The target was a DUF2007 domain-containing protein from Carboxylicivirga: MTDDNTKLVSVFNGSPMEVEMVCQILNDNGIEASMSNQLIGTIAPHHAIAGADVFVKESDKDKALEWVKEFNNSAKA

The starting binder was a nanobody (VHH) of 126 residues: QVQLQESGGGLVQPGGSLRLSCAASGFTFSKYLMYWVRQAPEKGLEWVSTIFPKGSPTYYKDSVKGRFTVSRDNAKNTLYLQMNSLKPEDAAQYYCAKRASEDDYNYEYLEYGIYRGQGTQVTVSS

Predicted structure:
């Protein structure tokens, strides 16, 4: 039986390094976050993974998205 | 073109300190979140620290918290990493990095979505 309070939602998609960083930022700010890692190795830059995701509990989604928005705004070209 | 030039690496003994610098050009440095990453022999690229455009907030990999301090001087387009209480496991090539943009088309220095410089070597030995 799956606990409904453990439903995870994606709040960020990006490179593996960005996903690691965002995950740590969220955890450092009290939001339990985990990453979904695509099946990848670093083969070459043009063959890099399609991306990975940062997941949080649905109850934390809005707070997590505030942090992701701050990260995205500060990381834009 | 975007350029990131790291400096300040060297040989130090355990417990020692180093201050790394990264000179940035070719983009509006003050608008970008900046990272420090590192790579040791036989290991993949490892995230170390992040600093937001205005100099805060800052974030650190757990193993360096309390020992490393990231800072920036937006007037000088320069990123810094103060490394204290250095340990042998901190030995690595250190890179400053930013999110890749359309101006960062040097494929040899991109991990997917991130652009980095040539790096500076930190060696920790007695």
């Amino acid at each position: 039986m799956t606990d409904d309070n453990t439903k995870l939602v994606s709040v960020f998609n990006g490179s593996p390094m960005e996903v690691e960083m965002v995950c740590q930022i969220l955890n450092d700010n009290g939001i339990e976050a985990s990453m979904s890692n695509q099946l990848i190795g670093t083969i070459a830059p043009h063959h890099a993974i399609a991306g990975a995701d940062v997941f949080v509990k649905e109850s934390d989604k809005d707070k997590a998205l505030e942090w992701v928005k701050e990260f995205n705004n500060s990381a834009k070209a | 073109q975007v350029q990131l030039q790291e400096s300040g690496g060297g040989l130090v003994q355990p417990g020692g300190s180093l201050r790394l610098s990264c000179a940035a050009s070719g983009f509006t440095f003050s608008k970008y979140l900046m990272y420090w990453v590192r790579q040791a022999p036989e290991k993949g690229l490892e995230w170390v620290s992040t600093i937001f455009p205005k100099g805060s907030p800052t974030y650190y990999k757990d193993s360096v918290k309390g020992r490393f301090t990231v800072s920036r001087d937006n007037a000088k387009n320069t990123l810094y990493l103060q490394m204290n209480s250095l340990k042998p496991e901190d030995a690595a090539q250190y890179y400053c990095a930013k999110r890749a943009s359309e101006d960062d088309y040097n494929y040899e220095y991109l991990e997917y979505g991130i652009y980095r410089g040539q790096g500076t070597q930190v060696t920790v030995s007695s």

The site lay mainly on two helical stretches of the target, one running from M17 to N29 and the other from W67 to A75, followed by the terminal residues K76 and A77. It mixed nonpolar side chains (M17, M21, I25, F71) with acidic ones (E18, E20, D28). The starting nanobody met it with all three CDRs and several framework residues. Numbering is sequential along each chain and follows no antibody scheme. All structures and binding outcomes here were computed, and none was measured. Each step was built on the best design up to that point, called the reference, and compared with it.

The first step, P53N in CDR2, left predicted binding unchanged. The proline had rested against target S74, and the asparagine only grazed it. That contact appeared to count for little in this setting, and the starting design remained the reference.

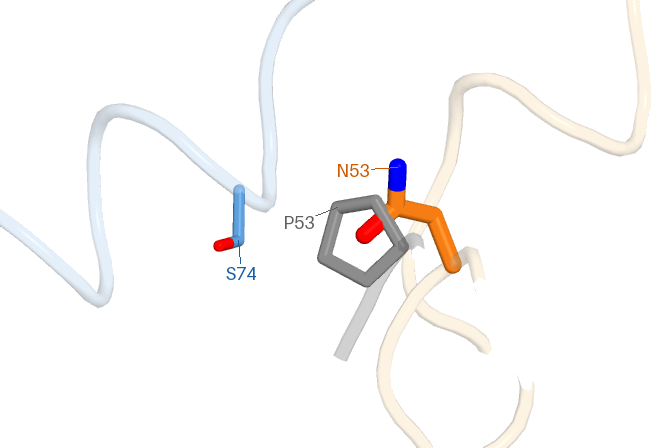
P53N beside target S74, with the old side chain in gray, the new one in orange and the target in blue. Each close-up shows one of several predicted models, with close polar atoms joined by dashes; the text follows the consensus of the predictions, so the two can differ.

S56N, also in CDR2, made no appreciable difference to predicted binding and was not kept. Neither serine nor asparagine held a lasting contact with the target, so exchanging one small polar side chain for another probably had little to act on.

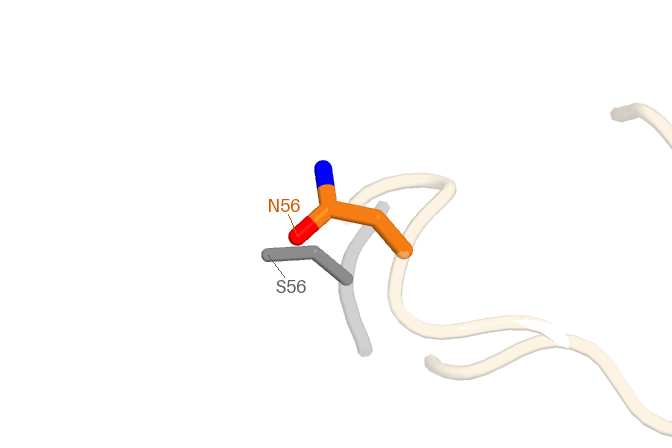
S56N, with no target residue near enough to be shown.

Predicted binding was reduced by R99L in CDR3. The arginine had lain against target E18 and A75, forming a salt bridge with E18 and a hydrogen bond to N72. A leucine side chain can make neither polar interaction, which was the likely cost, although the variant could not be placed reliably enough to inspect its contacts. R99 stayed.

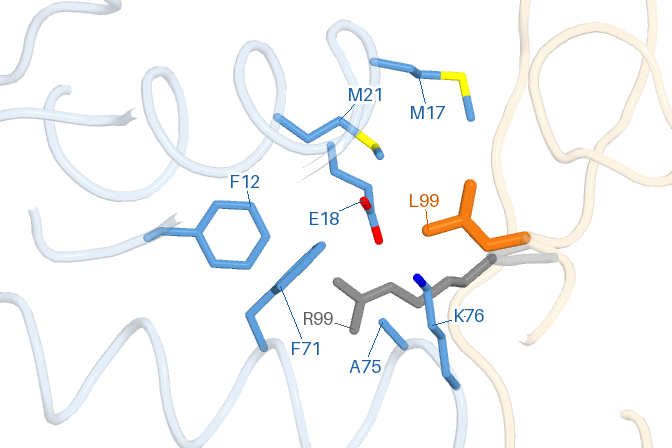
R99L among target residues including E18, M21, F71 and A75.

F52S in CDR2 improved predicted binding and gave a new reference. The phenylalanine had covered target E70, F71 and S74, whereas the serine just brushed S74, and the nanobody settled into a different position. Binder Y35 now reached target E18, Y59 reached F71, and D62 gained a backbone hydrogen bond with Q24. In exchange, the backbone hydrogen bond between binder L33 and target S74 disappeared, as did the contacts of P53 with S74 and Y59 with D28. Since the serine itself did so little, the benefit probably came from the rearrangement that removing the ring allowed.

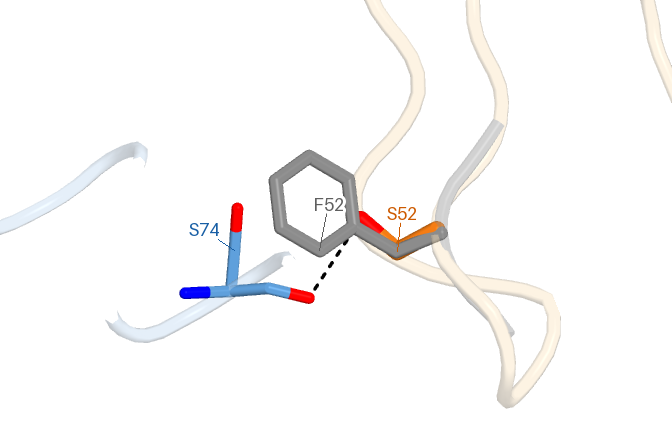
F52S near target S74, with the previous binder superimposed on the new pose.

Y105P in CDR3 was expected to hurt binding and was set aside. Neither residue engaged the target consistently, but contacts changed elsewhere. Binder Y35 lost target M17 and E18, and W47 lost M17, while L45 gained it. Proline restricts the backbone, so it may have altered the loop in a way that carried through to the interface.

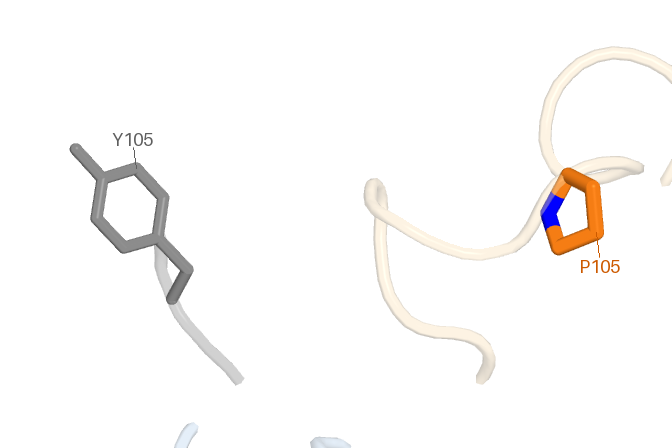
Y105P, with the previous binder overlaid on the new pose and no target residue within drawing distance.

The next step combined S30R, S52N and Y59H, and predicted binding was greatly reduced. In the reference, binder S30 and S52 had only skimmed target A77 and S74, respectively, while Y59 lay against I25 and F71 and hydrogen-bonded to S74. No dependable placement emerged for the variant. Y59 had the most to lose, and a smaller, more polar histidine might cover that nonpolar patch poorly, but the three effects could not be separated. None of the mutations was kept.

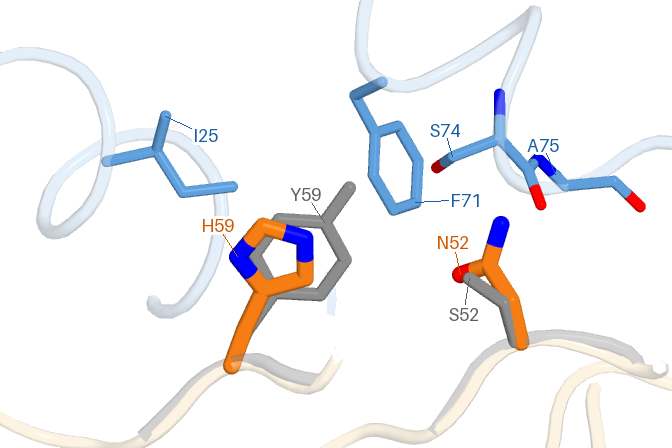
Y59H and S52N near target I25, F71, S74 and A75, with the variant superimposed on the reference pose.

S52Y on its own reduced predicted binding. The tyrosine leaned on target W67 and E70 and hydrogen-bonded to the backbone of W67, far more contact than the serine had made. The nanobody moved again, however. Binder Y35 traded target M17 and E18 for F71, Y59 left F71 and gained a hydrogen bond to N29, and Y32 met S74. The local gains apparently did not make up for the changed seating, and the reference kept S52.

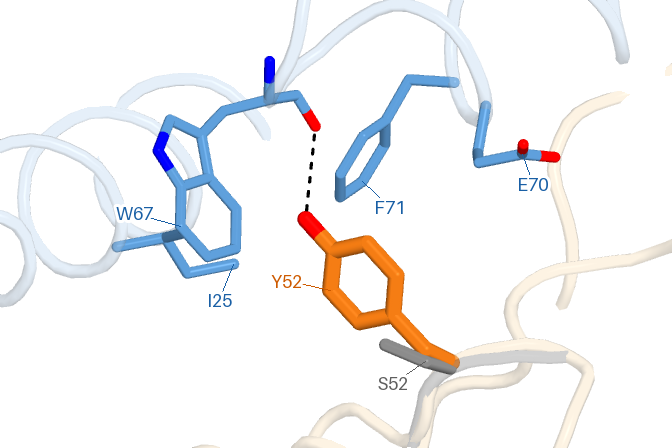
S52Y with target I25, W67, E70 and F71, the previous binder being overlaid on the new pose.

Y32L, S52F and Y109G, made together, improved predicted binding, and all three were carried forward. In CDR1, Y32 had lacked a stable partner, while L32 lay against target K76 and A77. The restored F52 spread across target I25, E70, F71 and S74. Position 109 in CDR3 held no lasting contact before or after. As the pose changed, binder L33 regained its backbone hydrogen bond with target S74, P53 returned to S74 and L45 met M17. The contacts of Y35 with E18, T50 with M21 and Y59 with F71 were lost. This step alone could not assign credit, but it showed that phenylalanine at 52 was compatible with a better design when other positions changed too.

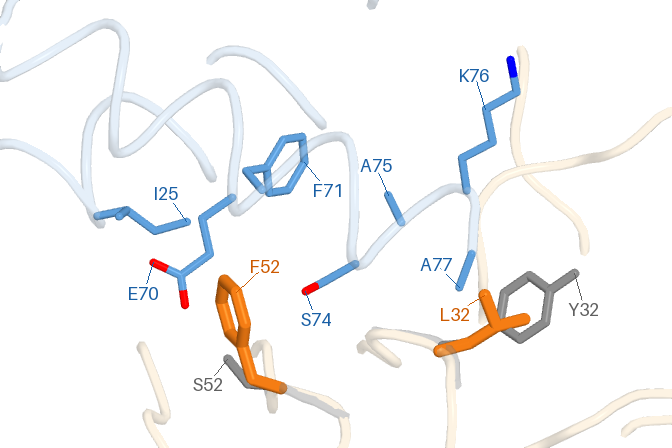
S52F and Y32L with target residues including I25, F71, S74, K76 and A77, the previous binder being superimposed on the new pose.

The reversion L32Y sharply reduced predicted binding and was dropped. Tyrosine still reached target A77 but no longer K76, and a renewed contact between binder T50 and target M21 did not compensate. This isolated L32 as an important part of the reference. A branched aliphatic side chain plausibly fitted the alanine and the hydrocarbon portion of the lysine better than a long, flat ring did.

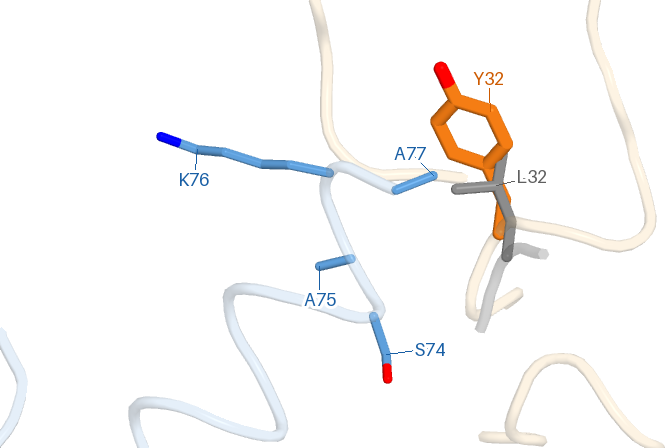
L32Y beside target S74, A75, K76 and A77.

At the neighbouring position, L33F was expected to hurt binding badly. Phenylalanine kept the leucine's contacts with target F71 and S74, but the backbone hydrogen bond to S74 was gone. Binder L45, F52 and P53 also lost target M17, I25 and S74, respectively, while T50 gained M21 and Y112 gained S15. The larger ring may have held the two backbones apart, showing how a side chain can cost a bond it takes no direct part in. L33 was retained.

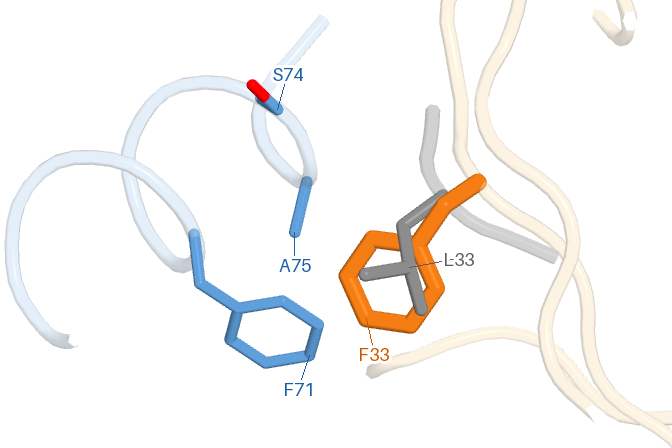
L33F next to target F71, S74 and A75.

With L32Q, predicted binding was again greatly reduced. Glutamine formed a hydrogen bond to the backbone of target A77 in place of the leucine's packing against K76 and A77, and binder T50 picked up target M21. A hydrogen bond at a chain end probably competes with water and was a poor substitute for nonpolar contact. The reference stood.

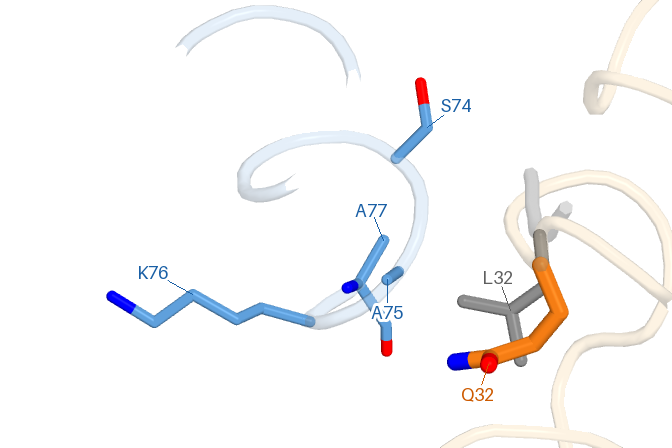
L32Q alongside target residues S74 through A77.

A step combining L32T, T50I and P53K strongly reduced predicted binding and was discarded. T32 made only glancing contact with target S74 and A75, giving up K76 and A77. I50 pressed against target M21 and I25, where threonine had hardly reached M21. K53 lost the proline's contact with target S74 and just grazed E70. Binder F52 also came away from target F71 and S74, although P57 gained W67 and R99 gained F71. The result agreed with the other replacements of L32, but any of the three mutations could have contributed.

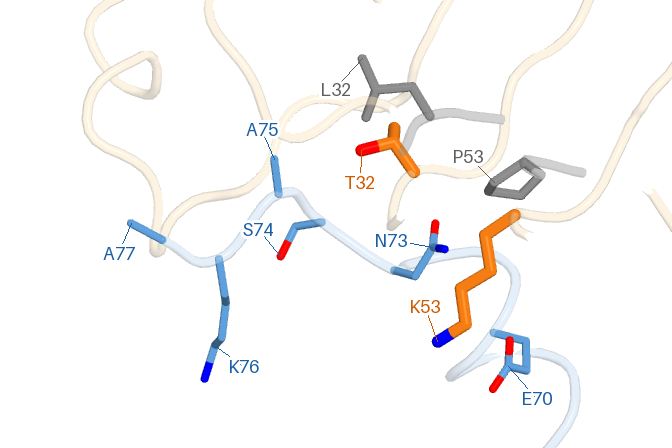
L32T and P53K with target E70 and residues N73 through A77.

I114T in CDR3 was expected to help binding, and the variant became the reference. Isoleucine had sat against target M17, whereas threonine only lightly met S15 and M17. Meanwhile, binder T50 came into contact with target M21. That contact had also appeared in several poorer variants, so it could hardly explain the gain alone. A smaller, more polar residue may simply have suited this spot, though the contacts did not settle the reason.

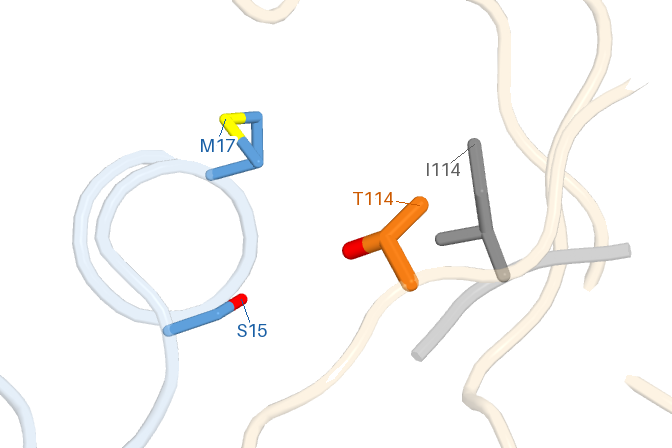
I114T near target S15 and M17.

Predicted binding was much reduced by T50V in CDR2. Valine is close to threonine in size, with a methyl group in place of the hydroxyl, and it kept target M21 while adding I25. Yet the nanobody shifted. Binder L32 lost target K76 and gained S74, and F52 gained W67. L33 no longer rested on S74, and their backbone-to-backbone hydrogen bond gave way to a different one from the L33 backbone. The extra nonpolar contact seemed to come at the expense of CDR1's fit, and T50 stayed.

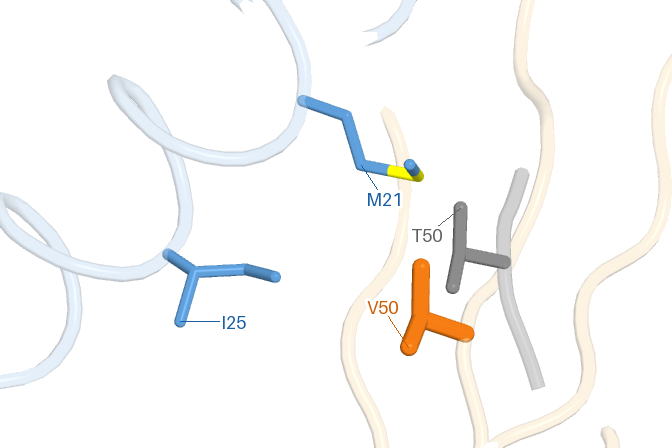
T50V facing target M21 and I25.

T114W reduced predicted binding and was not adopted. Tryptophan made much more contact than threonine, lying against target M17, E18 and M21 and hydrogen-bonding to E18, while binder Y59 gained packing with target N29. However, L32 lost K76, L33 lost its backbone bond with S74, and T50 lost M21. Threonine thus ranked above both larger residues seen at 114, which suggested that bulk there interfered with more valuable contacts elsewhere.

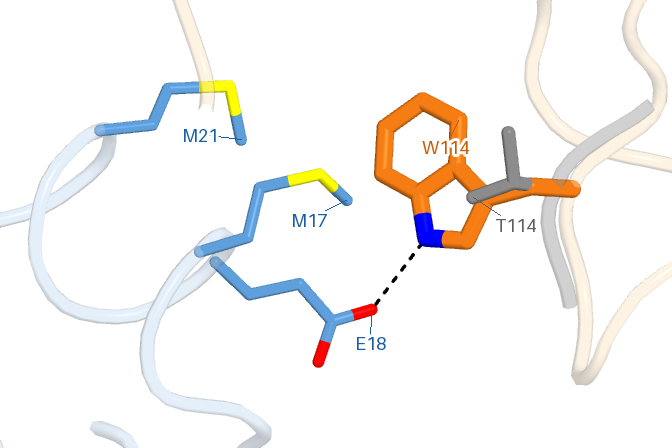
T114W with target M17, E18 and M21, the previous binder being overlaid on the new pose.

Y35D in CDR1 was expected to hurt binding severely, and the tyrosine was kept. Its ring had rested on target M21, and the aspartate variant could not be positioned with any certainty. The likely explanation was that the mutation removed cover from the methionine and put a negative charge near a nonpolar patch and target E18.

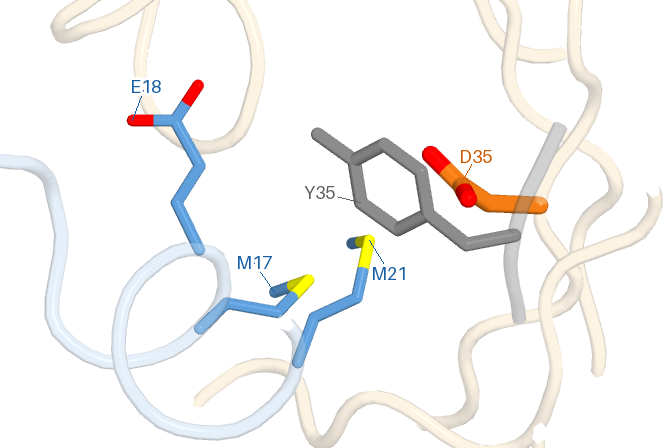
Y35D beside target M17, E18 and M21.

The best design overall was the reference established by I114T. It differed from the start by Y32L, Y109G and I114T, since position 52 had returned to phenylalanine. Its predicted binding was greatly improved over the start, and its interface was modelled with confidence.

Its sequence was: QVQLQESGGGLVQPGGSLRLSCAASGFTFSKLLMYWVRQAPEKGLEWVSTIFPKGSPTYYKDSVKGRFTVSRDNAKNTLYLQMNSLKPEDAAQYYCAKRASEDDYNYEGLEYGTYRGQGTQVTVSS

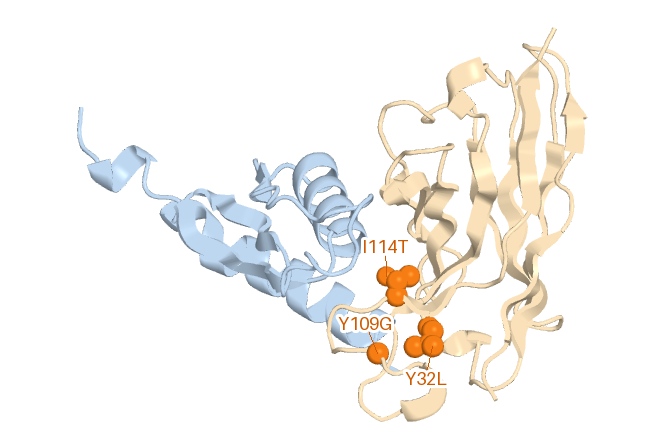
The whole final complex, with the target in pale blue, the binder in pale orange and side chains that differ from the start as orange spheres.

The predictions favored a binder that held the target's C-terminal end while covering the nonpolar faces of its helices. The clearest preferences were for leucine at binder position 32, against target K76 and A77, and leucine at 33, against F71 and S74 with a backbone hydrogen bond to S74. They also favored tyrosine at 35 and threonine at 50 over target M21, arginine at 99 to pair with E18 and N72, and a small polar residue such as threonine at 114. Position 52 depended on context: serine beat phenylalanine in the starting background, but the best design placed phenylalanine against target I25, F71 and S74.

Around these positions, binder V37, L45 and W47 covered target M17, and Y59 lay on I25 and D28 with a hydrogen bond to N29. Binder K61 and K65 formed salt bridges with target E20 and D28, and D62 hydrogen-bonded to Q24. None of these was varied alone, nor was Y109G made as a separate step, so their individual worth remained open.

The predictions argued against an aromatic or polar replacement at 32, a ring at 33, an acid at 35, a purely nonpolar residue at 50, leucine at 99, proline at 105 and bulk at 114. Added local contact repeatedly accompanied poorer predicted binding, so the favored side chains were those that fitted their own patch while leaving the rest of the interface well seated.